# A minibinder for the strand edge and helical face of a phage terminase

An open β-strand edge offers backbone hydrogen bonds, but water can satisfy those too. A binder has to pair with it while fitting the greasy and charged side chains nearby. That was the problem posed by this phage terminase from Gammaproteobacteria, possibly a single domain of the protein.

Target sequence: MPHKFKAYIAGFGSGKTWVGCGGICKGIWEHPSINQGYFAPTYPQIRDIFYPTVEEVAADWGLNVKINEGNKEVHFYYGRQYRGTTICRSMEKPQTIVGFKIGNALVDELDILPKEKARTAWRKIIARMRYKIDGLRNGIDVTTTPEGFKICLRAVC

Starting binder, 64 residues: DVEEVREKISKLLKKFLKEMKKKGKIKYYKLNPDKYRIDITLKMPFDDDTYDVLNEIMDIILDA

Folding the sequences together gives this model.
């Protein structure tokens, strides 16, 4: 079955992760049993930027979150009903991007990494995009630093 | 300059995606450059070519 990939290249500002978290929450609502992925250059970016941002954005979408720092997962709930999980990995450790499936991904600040490490992380990320479900849009939202672009890549079936 | 880099990436992506459609590796593409973003939408069979196309797109973006 054909799949849909779409990339957005967006410019500057502190709102890039905020907009990307909206896409994660949309995925949680549209496909509740399908894991999402969040990828940043380092774990401190996940801990210090993504976790607080996704908690705030999720609240705007009527969701609450529980963050499991040990497993590096964000669990989404509507009230007490589990809706889905965002799996978080740092791209500086691309060897950790294994052993799970995701239907959507947010990739923050890809251009901070050396190009070869960015390529390695990218290849592992797209290999995790393995759901084949009617109506599911496999997609990757990518952000860059102010000198580059935000890229949104989605393949459409 | 960001605008120059965006235009360069857009031109390279248009050339590459047009060739991939001509070769039948993708069914459809839509490329929407904007002031701060480039939107790329692909329709393609999910096969061996999927990863090659996605990897080349990333190489174009990283190498520009």
């Amino acid at each position: 079955m054909p799949h849909k990939f779409k990339a957005y290249i967006a410019g500057f500002g502190s709102g890039k992760t905020w907009v990307g978290c909206g896409g994660i929450c949309k995925g949680i609502w549209e496909h509740p049993s399908i894991n999402q992925g969040y990828f940043a250059p380092t774990y401190p970016q996940i801990r210090d930027i993504f976790y607080p941002t996704v908690e705030e954005v999720a609240a705007d979408w009527g969701l609450n979150v529980k963050i499991n720092e040990g497993n590096k997962e964000v669990h989404f709930y509507y009230g007490r009903q589990y809706r889905g999980t965002t799996i978080c990995r740092s791209m500086e450790k691309p060897q950790t991007i294994v052993g799970f499936k995701i239907g959507n991904a947010l990739v923050d600040e890809l251009d901070i990494l050396p190009k070869e490490k960015a390529r390695t992380a990218w290849r592992k990320i797209i290999a995790r995009m393995r759901y084949k479900i009617d109506g599911l849009r496999n997609g990757i939202d990518v952000t860059t630093t102010p000198e580059g672009f935000k890229i949104c890549l989605r393949a459409v079936c | 300059d960001v605008e120059e880099v965006r235009e360069k990436i857009s031109k390279l992506l248009k050339k590459f995606l047009k060739e991939m459609k001509k070769k039948g590796k993708i069914k459809y593409y839509k490329l929407n450059p904007d002031k701060y973003r480039i939107d790329i939408t692909l329709k393609m069979p999910f096969d061996d070519d999927t990863y090659d196309v996605l990897n080349e797109i990333m190489d174009i973006i990283l190498d520009a």

All structures were modelled, so every binding effect here is a prediction, not a measurement.

In the starting model, the binder's strand around Ile40 paired with an N-terminal segment of the target and with its C-terminal strand. The binder's first helix touched target Phe149, and its second lay along the target helix bearing Arg119, Trp122 and Ile126. Each mutant was built from and compared with the reference, the best design up to that point.

## The target's strands and adjoining helix

R6M/Y36F left predicted binding about the same, so the starting design remained the reference. Met6, in the first helix, touched target Phe149 as arginine had. The pose shifted, and loop position 36 traded backbone bonds with target Ala10 and Gly11 for pairing with Lys150, without evident benefit.

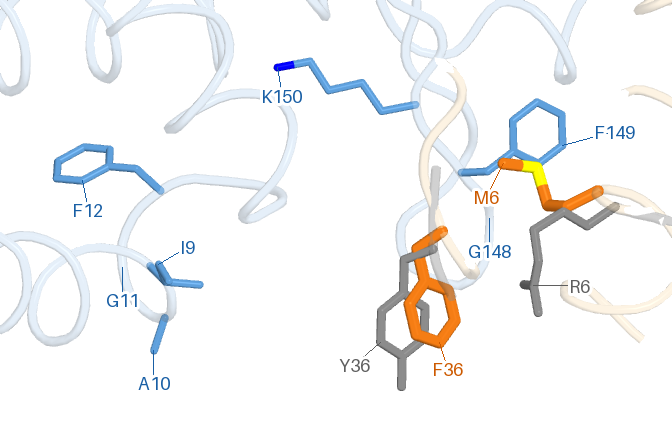
Y36F and R6M near target Ala10, Gly11, Phe149 and Lys150, with old side chains gray, new ones orange and target residues blue. Here and below, any dashes link polar atoms that lie close in one sampled model; the text counts only contacts that most of the models share.

Y36R/I40H/K43N/L54V was strongly disfavored by the calculation and discarded. No reliable pose emerged. Binder Ile40 had rested against target Ala7 and Leu153, and Leu54 against Phe5, Ile126 and Leu153. A polar histidine may have suited that greasy patch poorly, though any of the changes could have contributed.

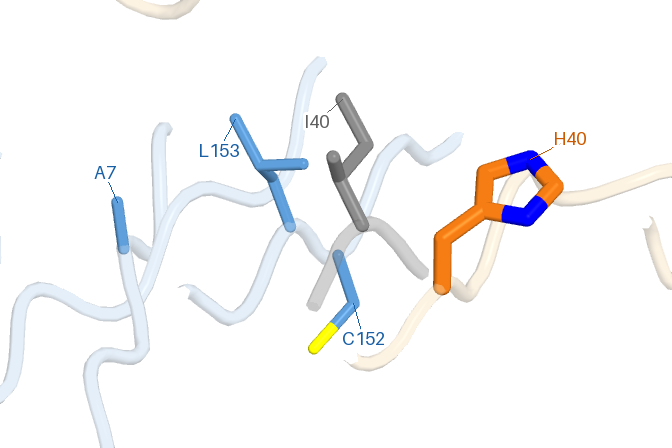
I40H beside target Ala7, Cys152 and Leu153.

With V2F/N55E/I57V/I61W, the modelled interaction was essentially unchanged, and the reference stood. In a different pose, binder Glu55 formed salt bridges with target Lys115 and Arg119, Val57 met Ile151, and Trp61 extended from Ile151 to Thr144, Gly148 and Phe149. Position 2 lost target Phe12, and position 55 left Arg123. The new contacts brought no net gain.

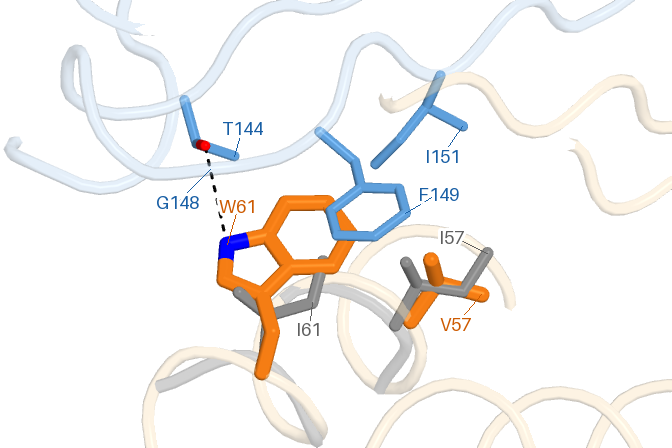
I61W and I57V near target Thr144, Gly148, Phe149 and Ile151, with the old binder laid onto the new pose.

V2L/L62E was predicted to impair binding and was dropped. Leu62, in the second helix, had covered target Ala118, whereas glutamate sat near target Asp111, probably a repulsive pairing. Leu2 left target Phe12 and only grazed Phe149. The shifted pose also brought binder Lys43 near the like charge of target Arg137.

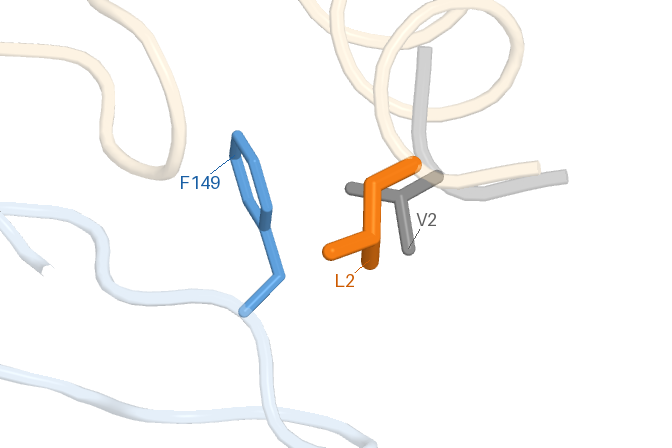
V2L beside target Phe149, with the old binder laid onto the new pose.

Predicted binding was weaker for V5I/D39F/L42N/L54E, which was set aside. The pose moved, and binder Phe39 reached target Cys152 and Arg154, but Asn42 lost leucine's strand pairing and contact with Leu153. Ile5 lost target Phe149, while Glu54 gave up Phe5 and Ile126. Placing a charge against target Leu153 was plausibly costly.

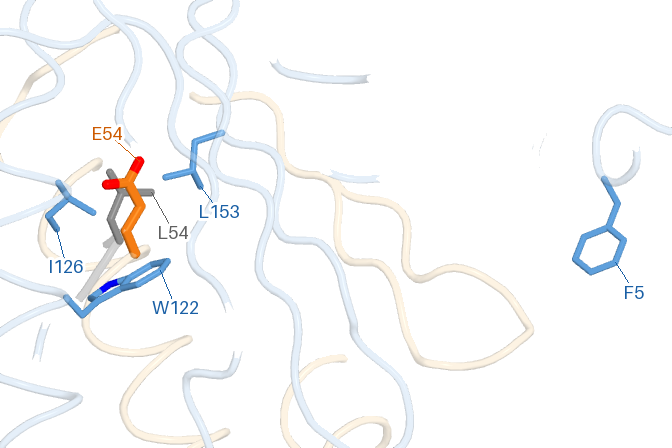
L54E among target Phe5, Trp122, Ile126 and Leu153.

## The binder's strand and second helix

T41F/T50F was favored by the calculation and became the reference. On the strand, Thr41 had touched target Lys4; phenylalanine kept that contact and added Arg154. In the second helix, Thr50 had lacked a steady partner, but Phe50 reached target Ala155 and Cys157. As the pose shifted, binder Leu42 also gained Ala155. Either ring, or both, may have helped by covering more of the target's C-terminal end.

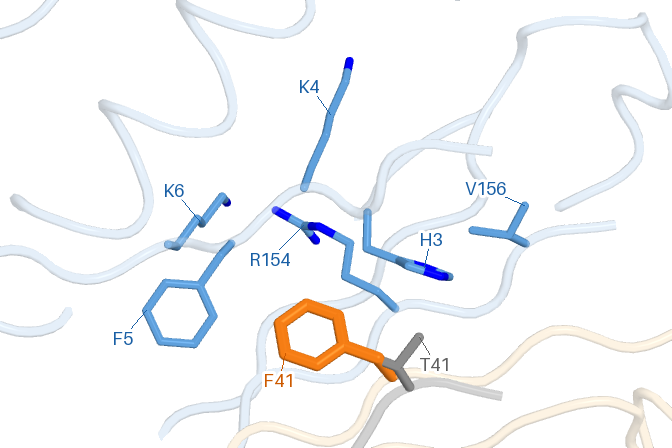
T41F near target Lys4, Arg154 and Val156.

The modelled interaction got stronger with Y51E/L54A, and both changes were carried forward. Binder Glu51 touched target Ile126 as tyrosine had. Ala54 retained Ile126 and the backbone bond to Trp122 but lost Leu153, while binder Phe41 and Lys43 gained target Val156. A smaller residue at 54 may have let the binder settle better with Phe50 a turn away, although its effect was not isolated.

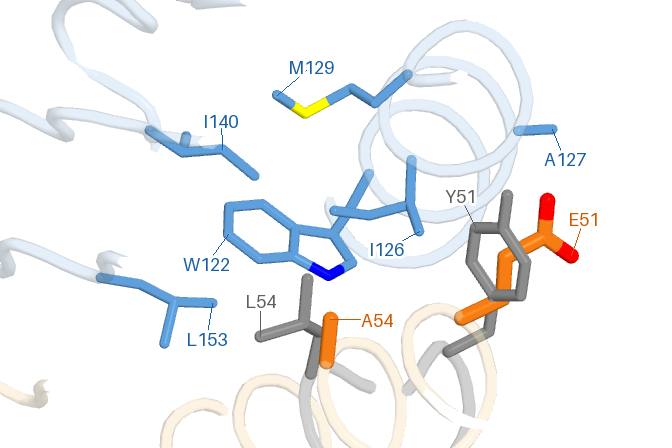
L54A and Y51E near target Trp122, Ile126, Ala127 and Leu153.

R6M/D49Y made little difference to predicted binding and was not kept. Met6 gained a contact with target Phe149 that arginine lacked in this reference, but binder Ile9 and Ile38 lost theirs. Position 49 had no steady target partner as either residue.

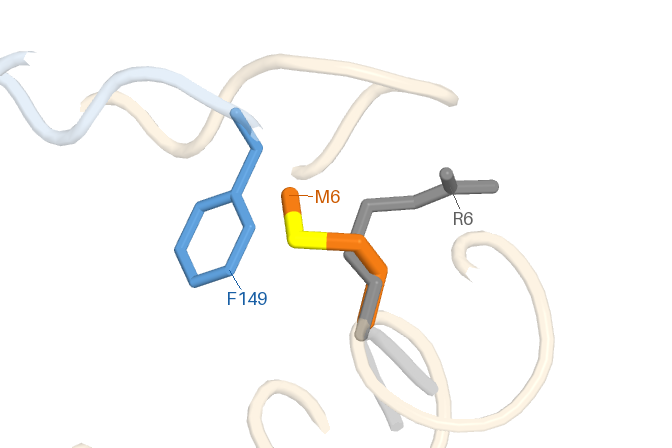
R6M beside target Phe149.

I40T/A54F was expected to hurt greatly, and the reference was retained. The mutant could not be placed with confidence. Binder Ile40 had covered target Leu153 while pairing with Cys152 and Arg154, and Ala54 had faced Trp122 and Ile126. Threonine may have offered too little nonpolar surface, or phenylalanine too much bulk.

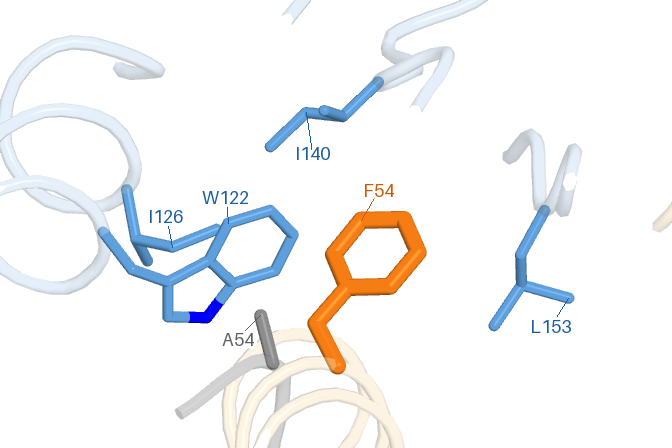
A54F among target Trp122, Ile126, Ile140 and Leu153.

## The loop and the edges of the interface

K11R/Y36D/D47P/E56D was predicted to improve binding, making it the new reference. Asp36 preserved the backbone bond to target Lys150, and its negative charge may have suited that neighborhood. Asp47 had only brushed target Lys132, whereas Pro47 rested on Cys157, early in the second helix where proline is often tolerated. Positions 11 and 56 stayed without steady contacts. Binder Phe41 gained target Arg137 and Glu51 gained Ala127, but no single change could be credited.

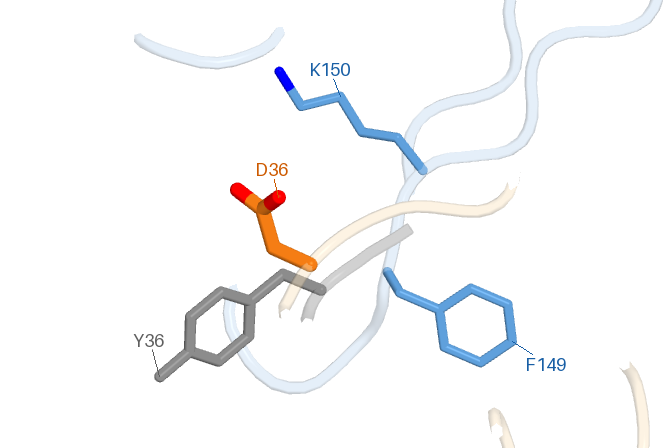
Y36D beside target Phe149 and Lys150.

D39T/I57K made the modelled interaction much weaker and was rejected. Binder Asp39 and Ile57 had only skimmed target Cys152 and Leu153, respectively. Both replacements lay near target His3 in a different pose. So little lost contact hardly explained the drop, though lysine may have been unwelcome near the nonpolar Leu153.

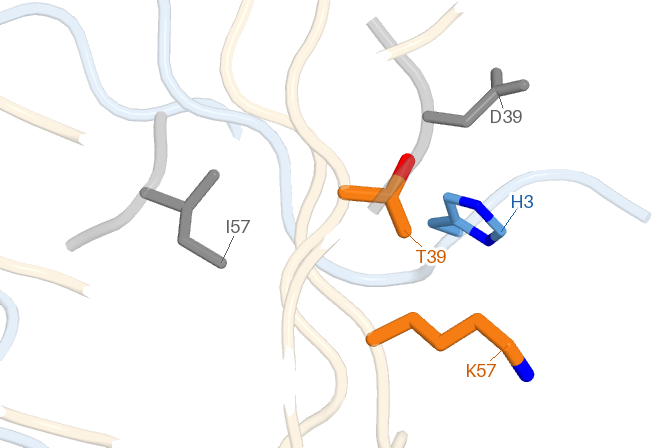
I57K and D39T near target His3, with the old binder laid onto the new pose.

The calculation disfavored E51S/L62T, so the reference held. Ser51 scarcely reached target Ile126 and lost Ala127, both of which glutamate had touched. Thr62 met target Lys115 and hydrogen-bonded to Arg119 but gave up Ala118. The polar bond apparently could not compensate for the shorter side chains.

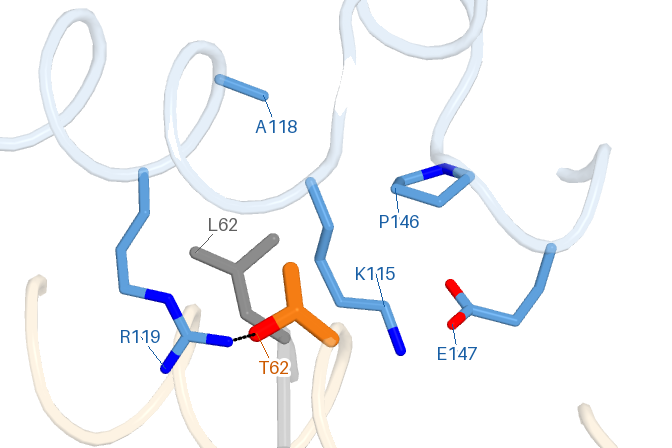
L62T near target Lys115, Ala118 and Arg119.

D48E/D56E was about neutral for predicted binding and was not adopted. Lengthening binder Asp48 removed its salt bridge with target Lys132, and position 56 still had no steady partner. That bridge therefore seemed to contribute little.

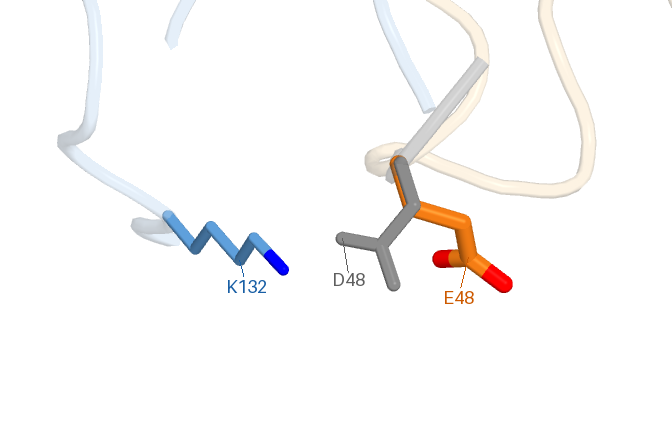
D48E beside target Lys132.

## The helix-to-helix face and its flank

Predicted binding was far weaker with L17F/A54L, which was discarded. Position 17 had no steady target contact before or after. Leu54 pressed against target Trp122 and Ile126, the pose shifted, and binder Arg6 and Arg37 lost target Phe149 and Lys150, respectively. Leucine had been accommodated in the starting design, so any crowding probably depended on later additions such as Phe50. Phe17 could also have disturbed the binder's own fold.

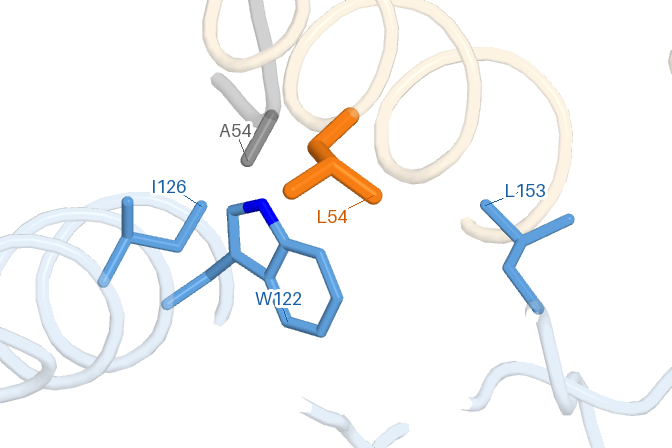
A54L among target Trp122, Ile126 and Leu153.

P47S/F50G/I61F/L62Q was predicted to impair binding severely and went no further. Its model gave no trustworthy pose. In the reference, binder Pro47 had touched target Cys157, Phe50 had covered Ile126, Met129 and Ala155, Ile61 had met Ile151, and Leu62 had covered Ala118 and Arg119. Glycine removed a large nonpolar side chain and tends to loosen helices, making it one plausible cause.

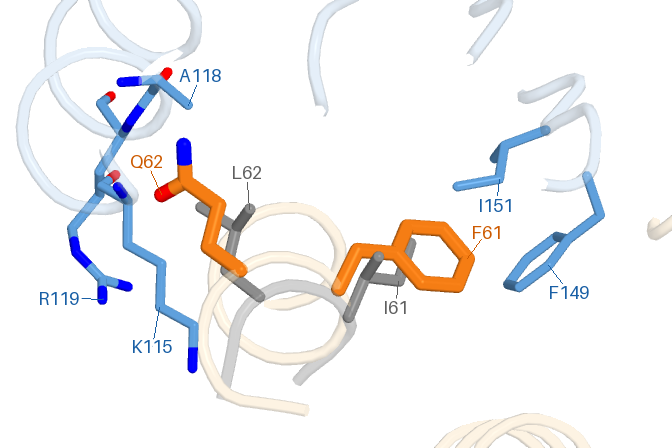
L62Q and I61F near target Lys115, Ala118, Arg119, Phe149 and Ile151, with the mutant laid onto the earlier design's pose.

The modelled interaction weakened sharply with D36I/N55Q/D59Y/L62D, leaving the reference in place. Binder Ile36 kept the backbone bond to target Lys150, but Gln55 lost asparagine's hydrogen bond to Trp122. Tyr59 merely leaned on target Arg119, where aspartate had formed salt bridges with Arg119 and Arg123. Asp62 gained a bridge to Arg119 but lost Ala118. Moving the acid along the helix apparently did not make up for these losses.

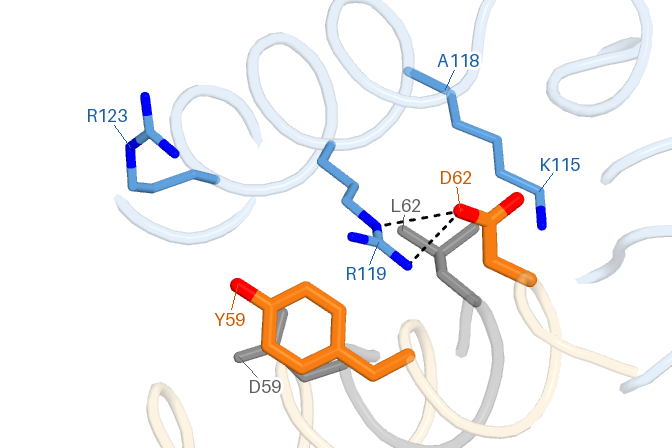
L62D and D59Y near target Lys115, Ala118, Arg119 and Arg123.

R6M/I61V was neither favored nor disfavored by the calculation and was not carried forward. Binder Met6 touched target Phe149 as Arg6 had, and Val61 kept Ile151 while adding Phe149. Both positions seemed to tolerate these nonpolar substitutes.

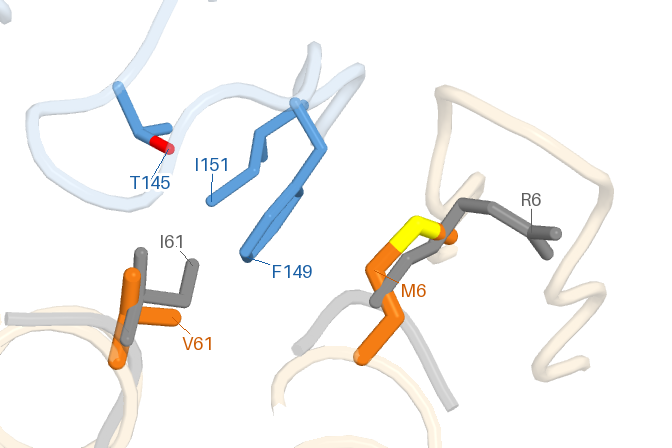
I61V and R6M near target Thr145, Phe149 and Ile151.

## The assembled interface

The best design combined T41F/T50F, Y51E/L54A and K11R/Y36D/D47P/E56D. Its predicted binding was far stronger than the starting design's, and its interface was modelled with confidence.

Final sequence: DVEEVREKISRLLKKFLKEMKKKGKIKYYKLNPDKDRIDIFLKMPFPDDFEDVANDIMDIILDA

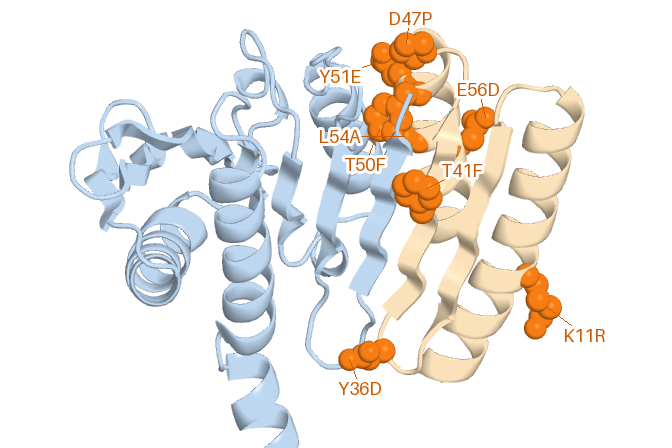
The whole final complex, with the target pale blue, the binder pale orange and side chains that differ from the start as orange spheres.

The predictions favored a binder strand paired with target Lys150 through Val156, with nonpolar Ile40 and Leu42 over Leu153 and an aromatic residue at 41 against Arg137, Arg154 and Val156. In the second helix, they favored a large hydrophobe at 50 against target Ile126, Met129 and Ala155, together with a small residue at 54. Binder Met58 covered target Leu110 and Trp122, an aliphatic residue at 61 met Ile151, and Leu62 covered Ala118. Binder Asn55 hydrogen-bonded to target Trp122, while Asp59 and Asp63 complemented the basic patch formed by Arg119 and Arg123.

The calculation disfavored mutants with polar residues at binder positions 40, 42 or 62, and those with bulk at 54 once Phe50 was present. These changes always came with others, so each preference remained an inference. The tested swaps at 6, 48 and 49 offered no predicted gain.